Side-chain changes in a minibinder for a bacterial 5'-deoxynucleotidase

A phenylalanine on a helix of the target, a bacterial 5'-deoxynucleotidase, stood out in an otherwise largely polar and charged site. Aromatic side chains of a 64-residue minibinder gathered around it. All structures and binding outcomes described here were predicted computationally, and none was measured.

Target sequence: MSSTLTGRLAFLREAEKLKDVLRSAHTSSGRTESTAEHSWRLCLMAIVFADQLPALDMLKVLKLCVIHDLGEALHGDIPAVSQAAHPDKSEQERADLLELTRSLDPGLQSEILALWEEYEHASSDEALAVKALDKLETLLQHTQGANPADFDYTFNLDYGRKYTSTNPLFQALRALIDEDTRRLVANEP

Starting binder: QRLAYIRRRFPKHIDEFIKSGMSPNKFIKELYKEYGRKKGIDGDDDDDYFDLLAVLQQIDAALQ

Structure prediction before any mutation:
């Protein structure tokens, strides 16, 4: 039986993989961002706007931000023969999260899985807020990135409205970011 | 990585992308123009767009 500390360190070693999981967005210097970097700035946004979200449990919000993409740390390459079995994205992500957390003590593993379930199903006001902040972070990064010349900024104008329309703060932030998006649409070659 | 999920979700589209010679952004724009009123290719979650784009970018980089 591994000690609780040994199992938790093993989990943290595996979680490093999020630093290597690349997203489509680019930084302003042109580097492709990682999922870990996205999650970091999502947390920063939650901190920056916390005083305008007084009804939310900000510790839970930060936990949801950190864990929402943990399931992306692992993937199994699915052999061509097994491609006929098509679990949906959520089932695959849950399975990967279970694998990633296998070395954790059961109480902590259960807590992380419950937070992921809460986020995935948007089952609390905190989870809804993290969903909205996640979309806002993505849109913000697209307006900053040194993206390929053919990046389609028009798609951004509709992206994530289900979540960014749920709170006056998120609506106001969306409107400001959309101003930048529209300037980028106008400058498309 | 998300490649395994995307390969199961969009297997024929990835093969088409590789054969097309298009940039990732051009290919995905054309793909979603064809299905543009739908939210996602066979769902209502916009995240599939950027997940697929990330996969196409990585495939394109590997072909360089």
């Amino acid at each position: 039986m591994s000690s609780t500390l040994t199992g938790r360190l093993a989990f943290l070693r595996e979680a490093e993989k999020l630093k290597d999981v690349l997203r489509s967005a680019h930084t302003s210097s042109g580097r492709t961002e990682s999922t870990a970097e996205h999650s970091w700035r999502l947390c920063l946004m939650a901190i920056v706007f916390a005083d305008q979200l007084p009804a939310l449990d900000m510790l839970k919000v930060l936990k949801l931000c950190v864990i929402h993409d943990l399931g992306e740390a692992l993937h199994g390459d699915i052999p061509a023969v097994s491609q006929a079995a098509h679990p949906d994205k959520s089932e695959q992500e849950r399975a990967d999260l279970l694998e990633l957390t296998r070395s954790l003590d059961p109480g902590l593993q259960s807590e992380i899985l419950a937070l992921w379930e809460e986020y995935e199903h948007a089952s609390s006001d905190e989870a809804l807020a993290v969903k909205a902040l996640d979309k806002l972070e993505t849109l913000l990064q697209h307006t900053q990135g040194a993206n390929p010349a053919d990046f389609d900024y028009t798609f951004n104008l509709d992206y994530g409205r289900k979540y960014t329309s749920t709170n006056p703060l998120f609506q106001a932030l969306r409107a400001l970011i959309d101003e930048d998006t529209r300037r980028l649409v106008a400058n498309e070659p | 990585q998300r490649l395994a999920y995307i390969r199961r979700r969009f297997p024929k589209h990835i093969d088409e992308f590789i054969k097309s010679g298009m940039s990732p952004n051009k290919f995905i724009k054309e793909l979603y123009k064809e299905y543009g009123r739908k939210k996602g290719i066979d769902g209502d979650d916009d995240d599939d767009y950027f997940d697929l784009l990330a996969v196409l970018q990585q495939i394109d980089a590997a072909l360089q």

This residue, target F155, lay against binder Y32, D46, Y49 and F50. Elsewhere, the binder met the target loops carrying S24 and D150 and formed salt bridges with target E72, K89 and K135. Each variant was made from, and compared with, the best design up to that point, termed the baseline. All changes were in the binder.

(1) K38N replaced a loop lysine that had no lasting contact with the target. The variant was expected to bind about as well as the baseline and was not kept. The asparagine also stayed clear of the target, consistent with a position outside the interface, although binder R9 now lay near the like-charged target K89.

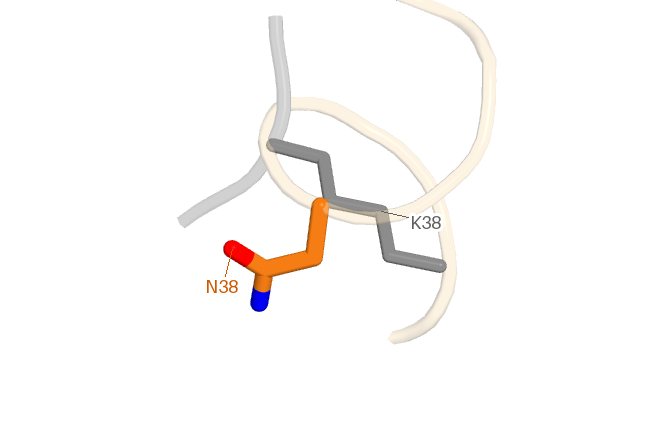
The K38N change, with the old side chain gray and the new one orange; target residues, blue in close-ups, were too distant to draw here. Dashes in these pictures mark polar contacts in a single prediction; the text follows the consensus of the predictions, so the two can differ.

(2) Q1S shortened the N-terminal residue, which had only grazed target E72, L74 and H75. A stronger binder was expected, and this variant became the baseline. The pose shifted, and S1 made a backbone-to-backbone hydrogen bond with target L74 while resting against and hydrogen-bonding to target D96. The smaller residue probably let the chain end settle closer to the surface.

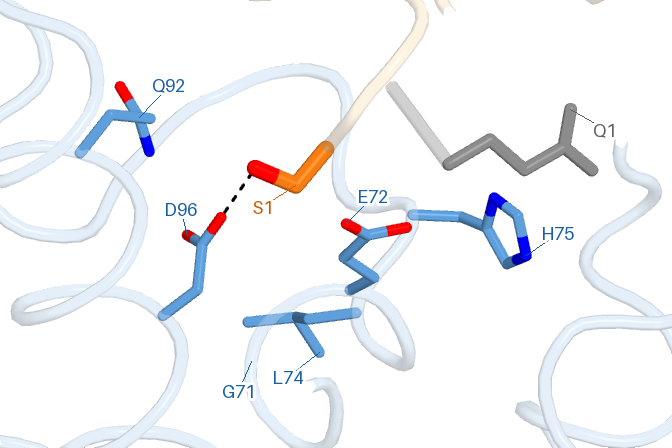
Q1S with target G71, E72, L74, H75, Q92 and D96.

(3) N25R altered a helix 3 asparagine that hydrogen-bonded to target D150 and lay against both D150 and F151. The result was expected to be a far weaker binder and was set aside. It could not be placed reliably on the target. Although its charge complemented the nearby aspartates, arginine may have been too long to reproduce the close polar contact.

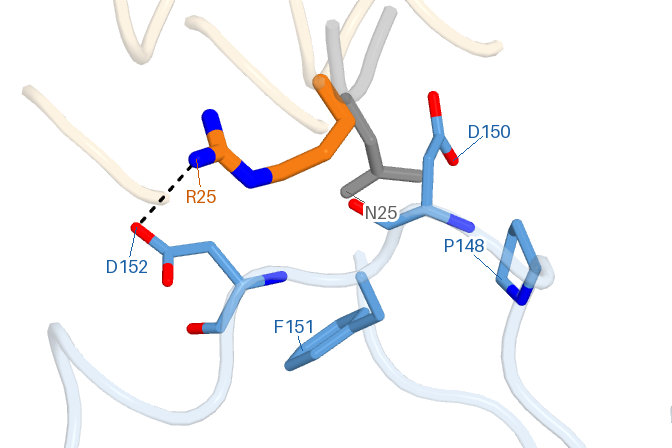
N25R with target P148, D150, F151 and D152.

(4) D51N neutralized a helix 4 aspartate that formed a salt bridge with target K89. Expected binding was essentially unchanged, and the baseline stood. N51 only brushed the lysine, but binder D45 gained a salt bridge to it, and binder Q58 hydrogen-bonded to the backbone of target L22. These gains may have offset the loss.

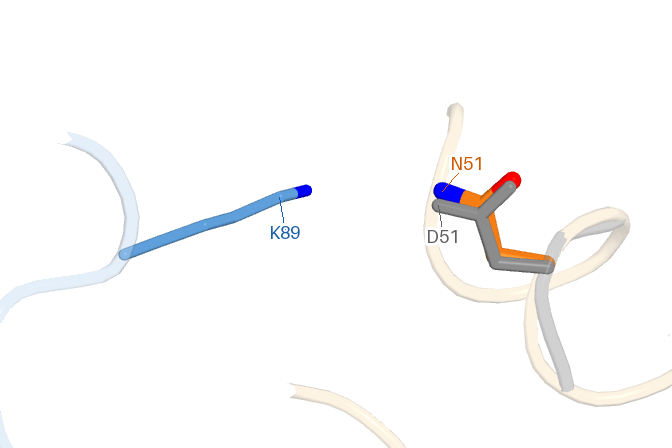
D51N with target K89.

(5) A54Y put an aromatic ring on helix 4, where alanine had nestled against target R23 and S24. This variant was expected to be a much weaker binder, so alanine stayed. Tyrosine kept both contacts and reached target L22, but binder Q57 lost its hydrogen bond to the target S24 backbone. Binder R2 also no longer lay near the like-charged target R23. The ring plausibly propped the helix away from this loop.

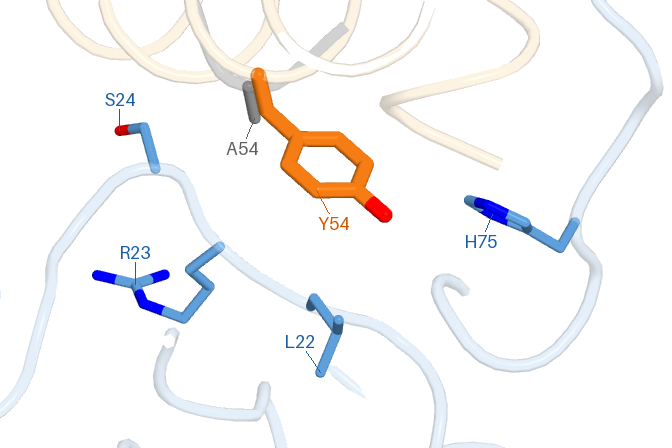
A54Y with target L22, R23, S24 and H75.

(6) N25W exchanged the asparagine beside target D150 and F151 for tryptophan. A far weaker binder was expected, and the change was dropped. In a shifted pose, W25 touched target D150, F151, D152 and F155, but hydrogen-bonded to D150 through its own backbone. Binder K29 gained a salt bridge with target D152, while binder Q57 lost its bond to target S24. Broader contact apparently could not make up for the missing amide and the displacement.

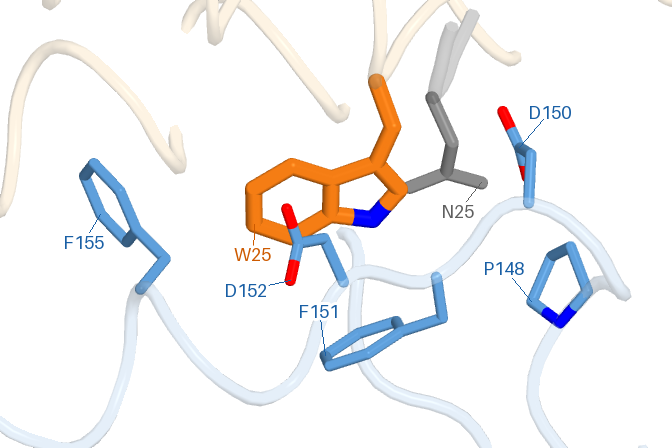
N25W with target P148, D150, F151, D152 and F155.

(7) L53A trimmed a helix 4 leucine that rested on target S24 and F151. The variant was expected to be a much weaker binder and was not carried forward. No dependable pose emerged. Leucine had probably filled the space between these target loops with a nonpolar bulk that a methyl group could not supply.

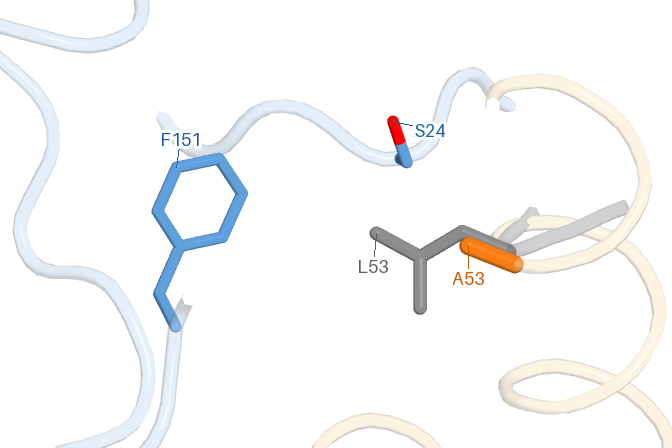
L53A, laid onto the earlier design's pose, with target S24 and F151.

(8) A54L placed a branched aliphatic side chain where alanine met target R23 and S24. The baseline was retained, as the variant was expected to be a far weaker binder. Leucine touched target L22 and R23 but not S24, and the hydrogen bond from binder Q57 to S24 disappeared. Binder D46 gained contact with target F155, and binder Y49 a hydrogen bond to target D152. Together with A54Y, this suggested a limit on size, whether the side chain was aromatic or aliphatic.

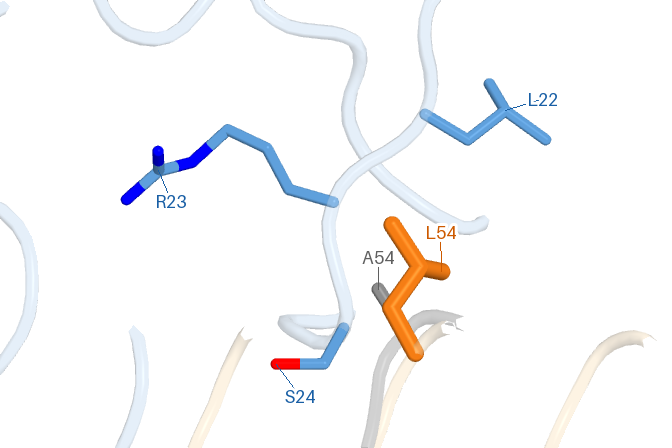
A54L with target L22, R23 and S24.

(9) D44E lengthened an acidic loop residue that had no persistent target partner. Neither a stronger nor a weaker binder was expected, and aspartate remained. Glutamate found no partner either, so with the charge conserved, the extra methylene presumably mattered little.

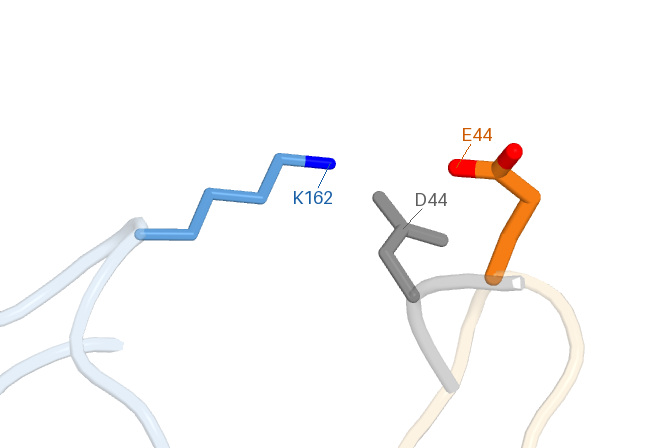
D44E with target K162.

(10) R37P introduced proline at a loop position where arginine made no stable target contact. It was expected to give a weaker binder and was not adopted. Proline only skimmed target D158, and the contacts did not explain the decline. Its ring may have restricted the shapes open to the loop.

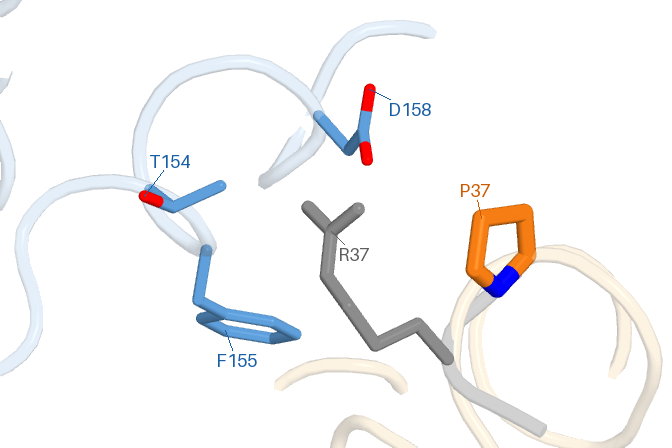
R37P with target T154, F155 and D158.

(11) S23Y replaced a binder loop serine that hydrogen-bonded to target D150. The expectation was a much weaker binder, and serine was kept. The variant's placement on the target was uncertain. Tyrosine also carries a hydroxyl, but probably held it too far from the backbone to preserve the bond.

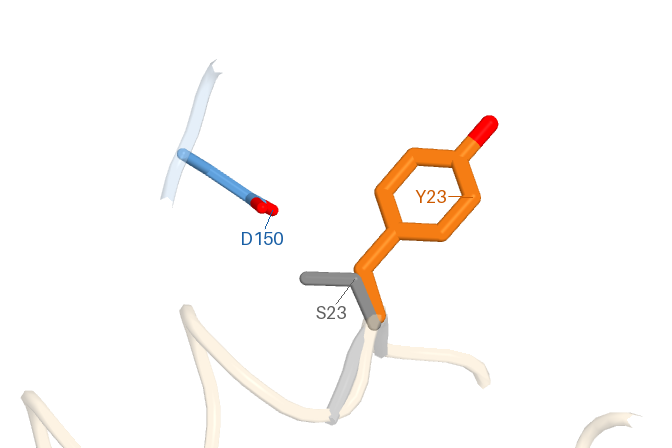
S23Y, laid onto the earlier design's pose, with target D150.

(12) D48N removed the charge from a helix 4 aspartate that, in the baseline, formed a salt bridge with target K89. The variant was expected to be a stronger binder and became the baseline, now Q1S+D48N. N48 held the lysine through a hydrogen bond. On helix 1, binder R2 gained contact with target K89, binder Y5 met target D88, and binder R8 hydrogen-bonded to the target P87 backbone. Less charge in this very acidic binder segment may have eased repulsion while preserving a polar link.

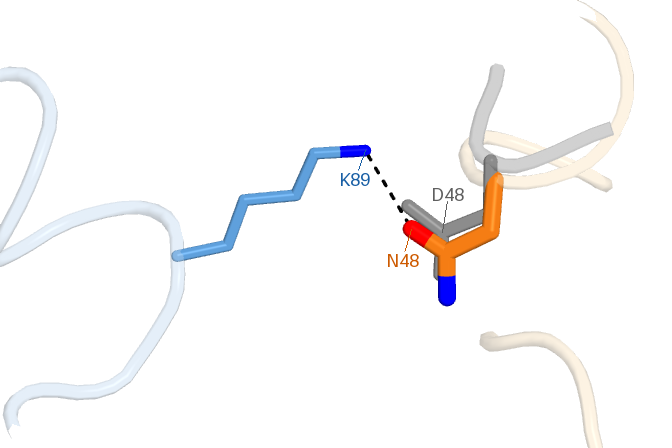
D48N with target K89.

(13) L3R put a charged side chain on helix 1, where leucine had made only glancing contact with target L22 and E72. Binding was expected to be much the same, so the baseline held. Arginine lay against target V21 without forming a salt bridge, suggesting a peripheral position.

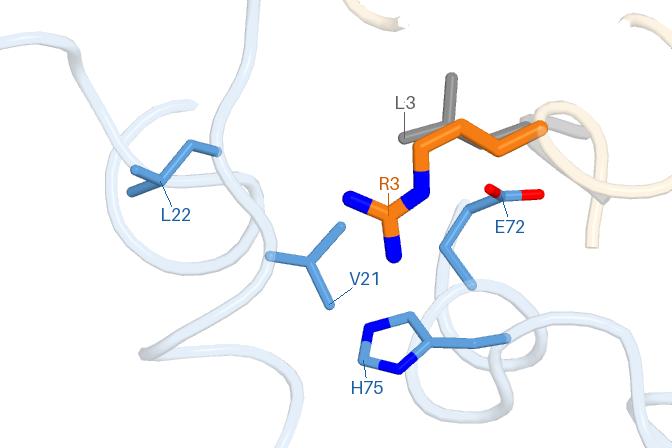
L3R with target V21, L22, E72 and H75.

(14) N25F substituted a nonpolar ring for the amide that bonded to target D150 and touched F151. This was expected to be a weaker binder and was not retained. Phenylalanine contacted target P148, D150 and F151 without the hydrogen bond. Binder Y49 gained a bond to target D152, but binder D46 left target F155, and target S24 lost its contact with binder A54 and its bond to binder Q57. As with arginine and tryptophan, a larger residue seemed a poor substitute for the compact amide.

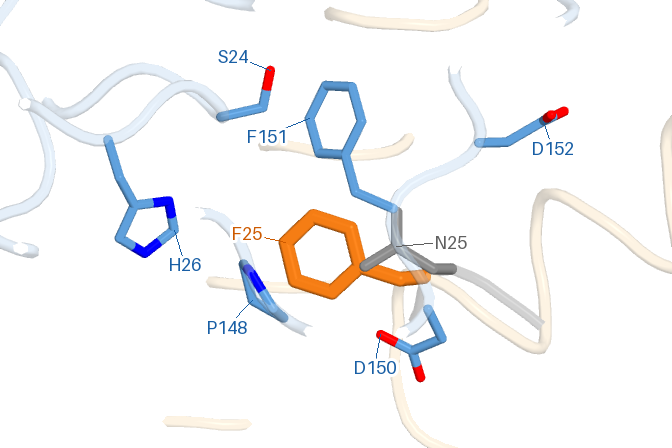
N25F with target S24, H26, P148, D150, F151 and D152.

(15) G40F added a bulky side chain at a loop glycine with no sustained target contact. The variant was expected to be a stronger binder and replaced the baseline. F40 did not engage the target either. However, binder R37 hydrogen-bonded to the target D158 backbone and binder D44 formed a salt bridge with target K162, while binder D46 lost contact with target F155. The benefit was probably indirect, arising from a reshaped or less flexible loop.

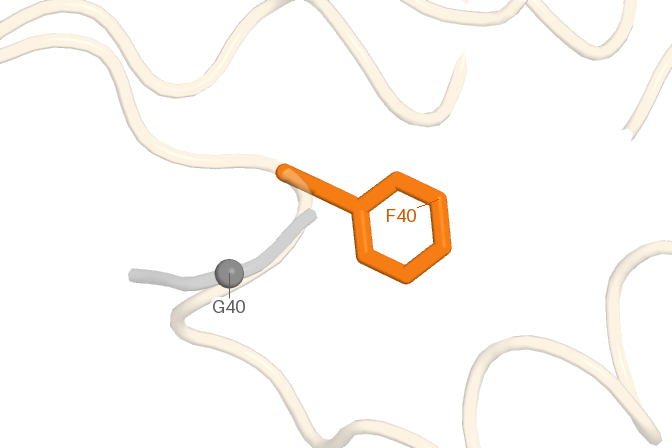
G40F, with the old binder laid onto the new pose and no target residue near enough to draw.

The best design overall was Q1S+G40F+D48N. It was expected to be a far stronger binder than the starting design, and its interface was predicted with confidence.

Final binder: SRLAYIRRRFPKHIDEFIKSGMSPNKFIKELYKEYGRKKFIDGDDDDNYFDLLAVLQQIDAALQ

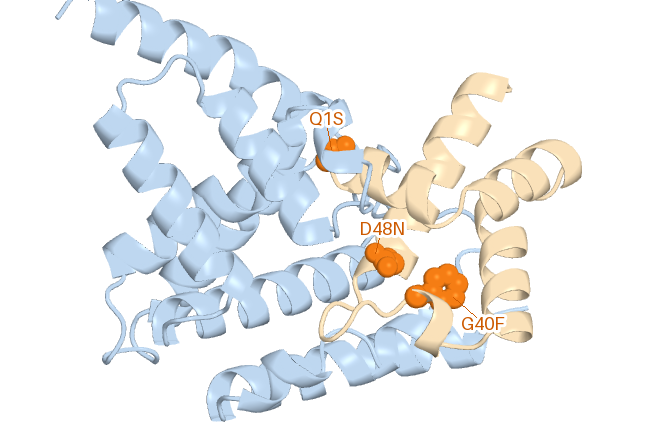
The whole final complex, with the target pale blue, the binder pale orange and side chains that differ from the start as orange spheres.

For this target, the predictions favored compact polar residues at binder positions 23 and 25 to hydrogen-bond with target D150, a leucine at 53 to span target S24 and F151, and a small alanine at 54 against target R23 and S24. They also preferred serine at the N-terminus, a neutral amide at 48 beside target K89, and phenylalanine over glycine at loop position 40. Binder Y32, Y49 and F50 covered target F155, while binder R2 paired with target D69 and E72, and binder D46 and D47 with target K135, though none of these positions was varied. The changes at 3, 38, 44 and 51 made little predicted difference. The predictions argued against bulk at 23, 25 or 54, even where it added contacts, and against truncating L53 or placing proline at 37.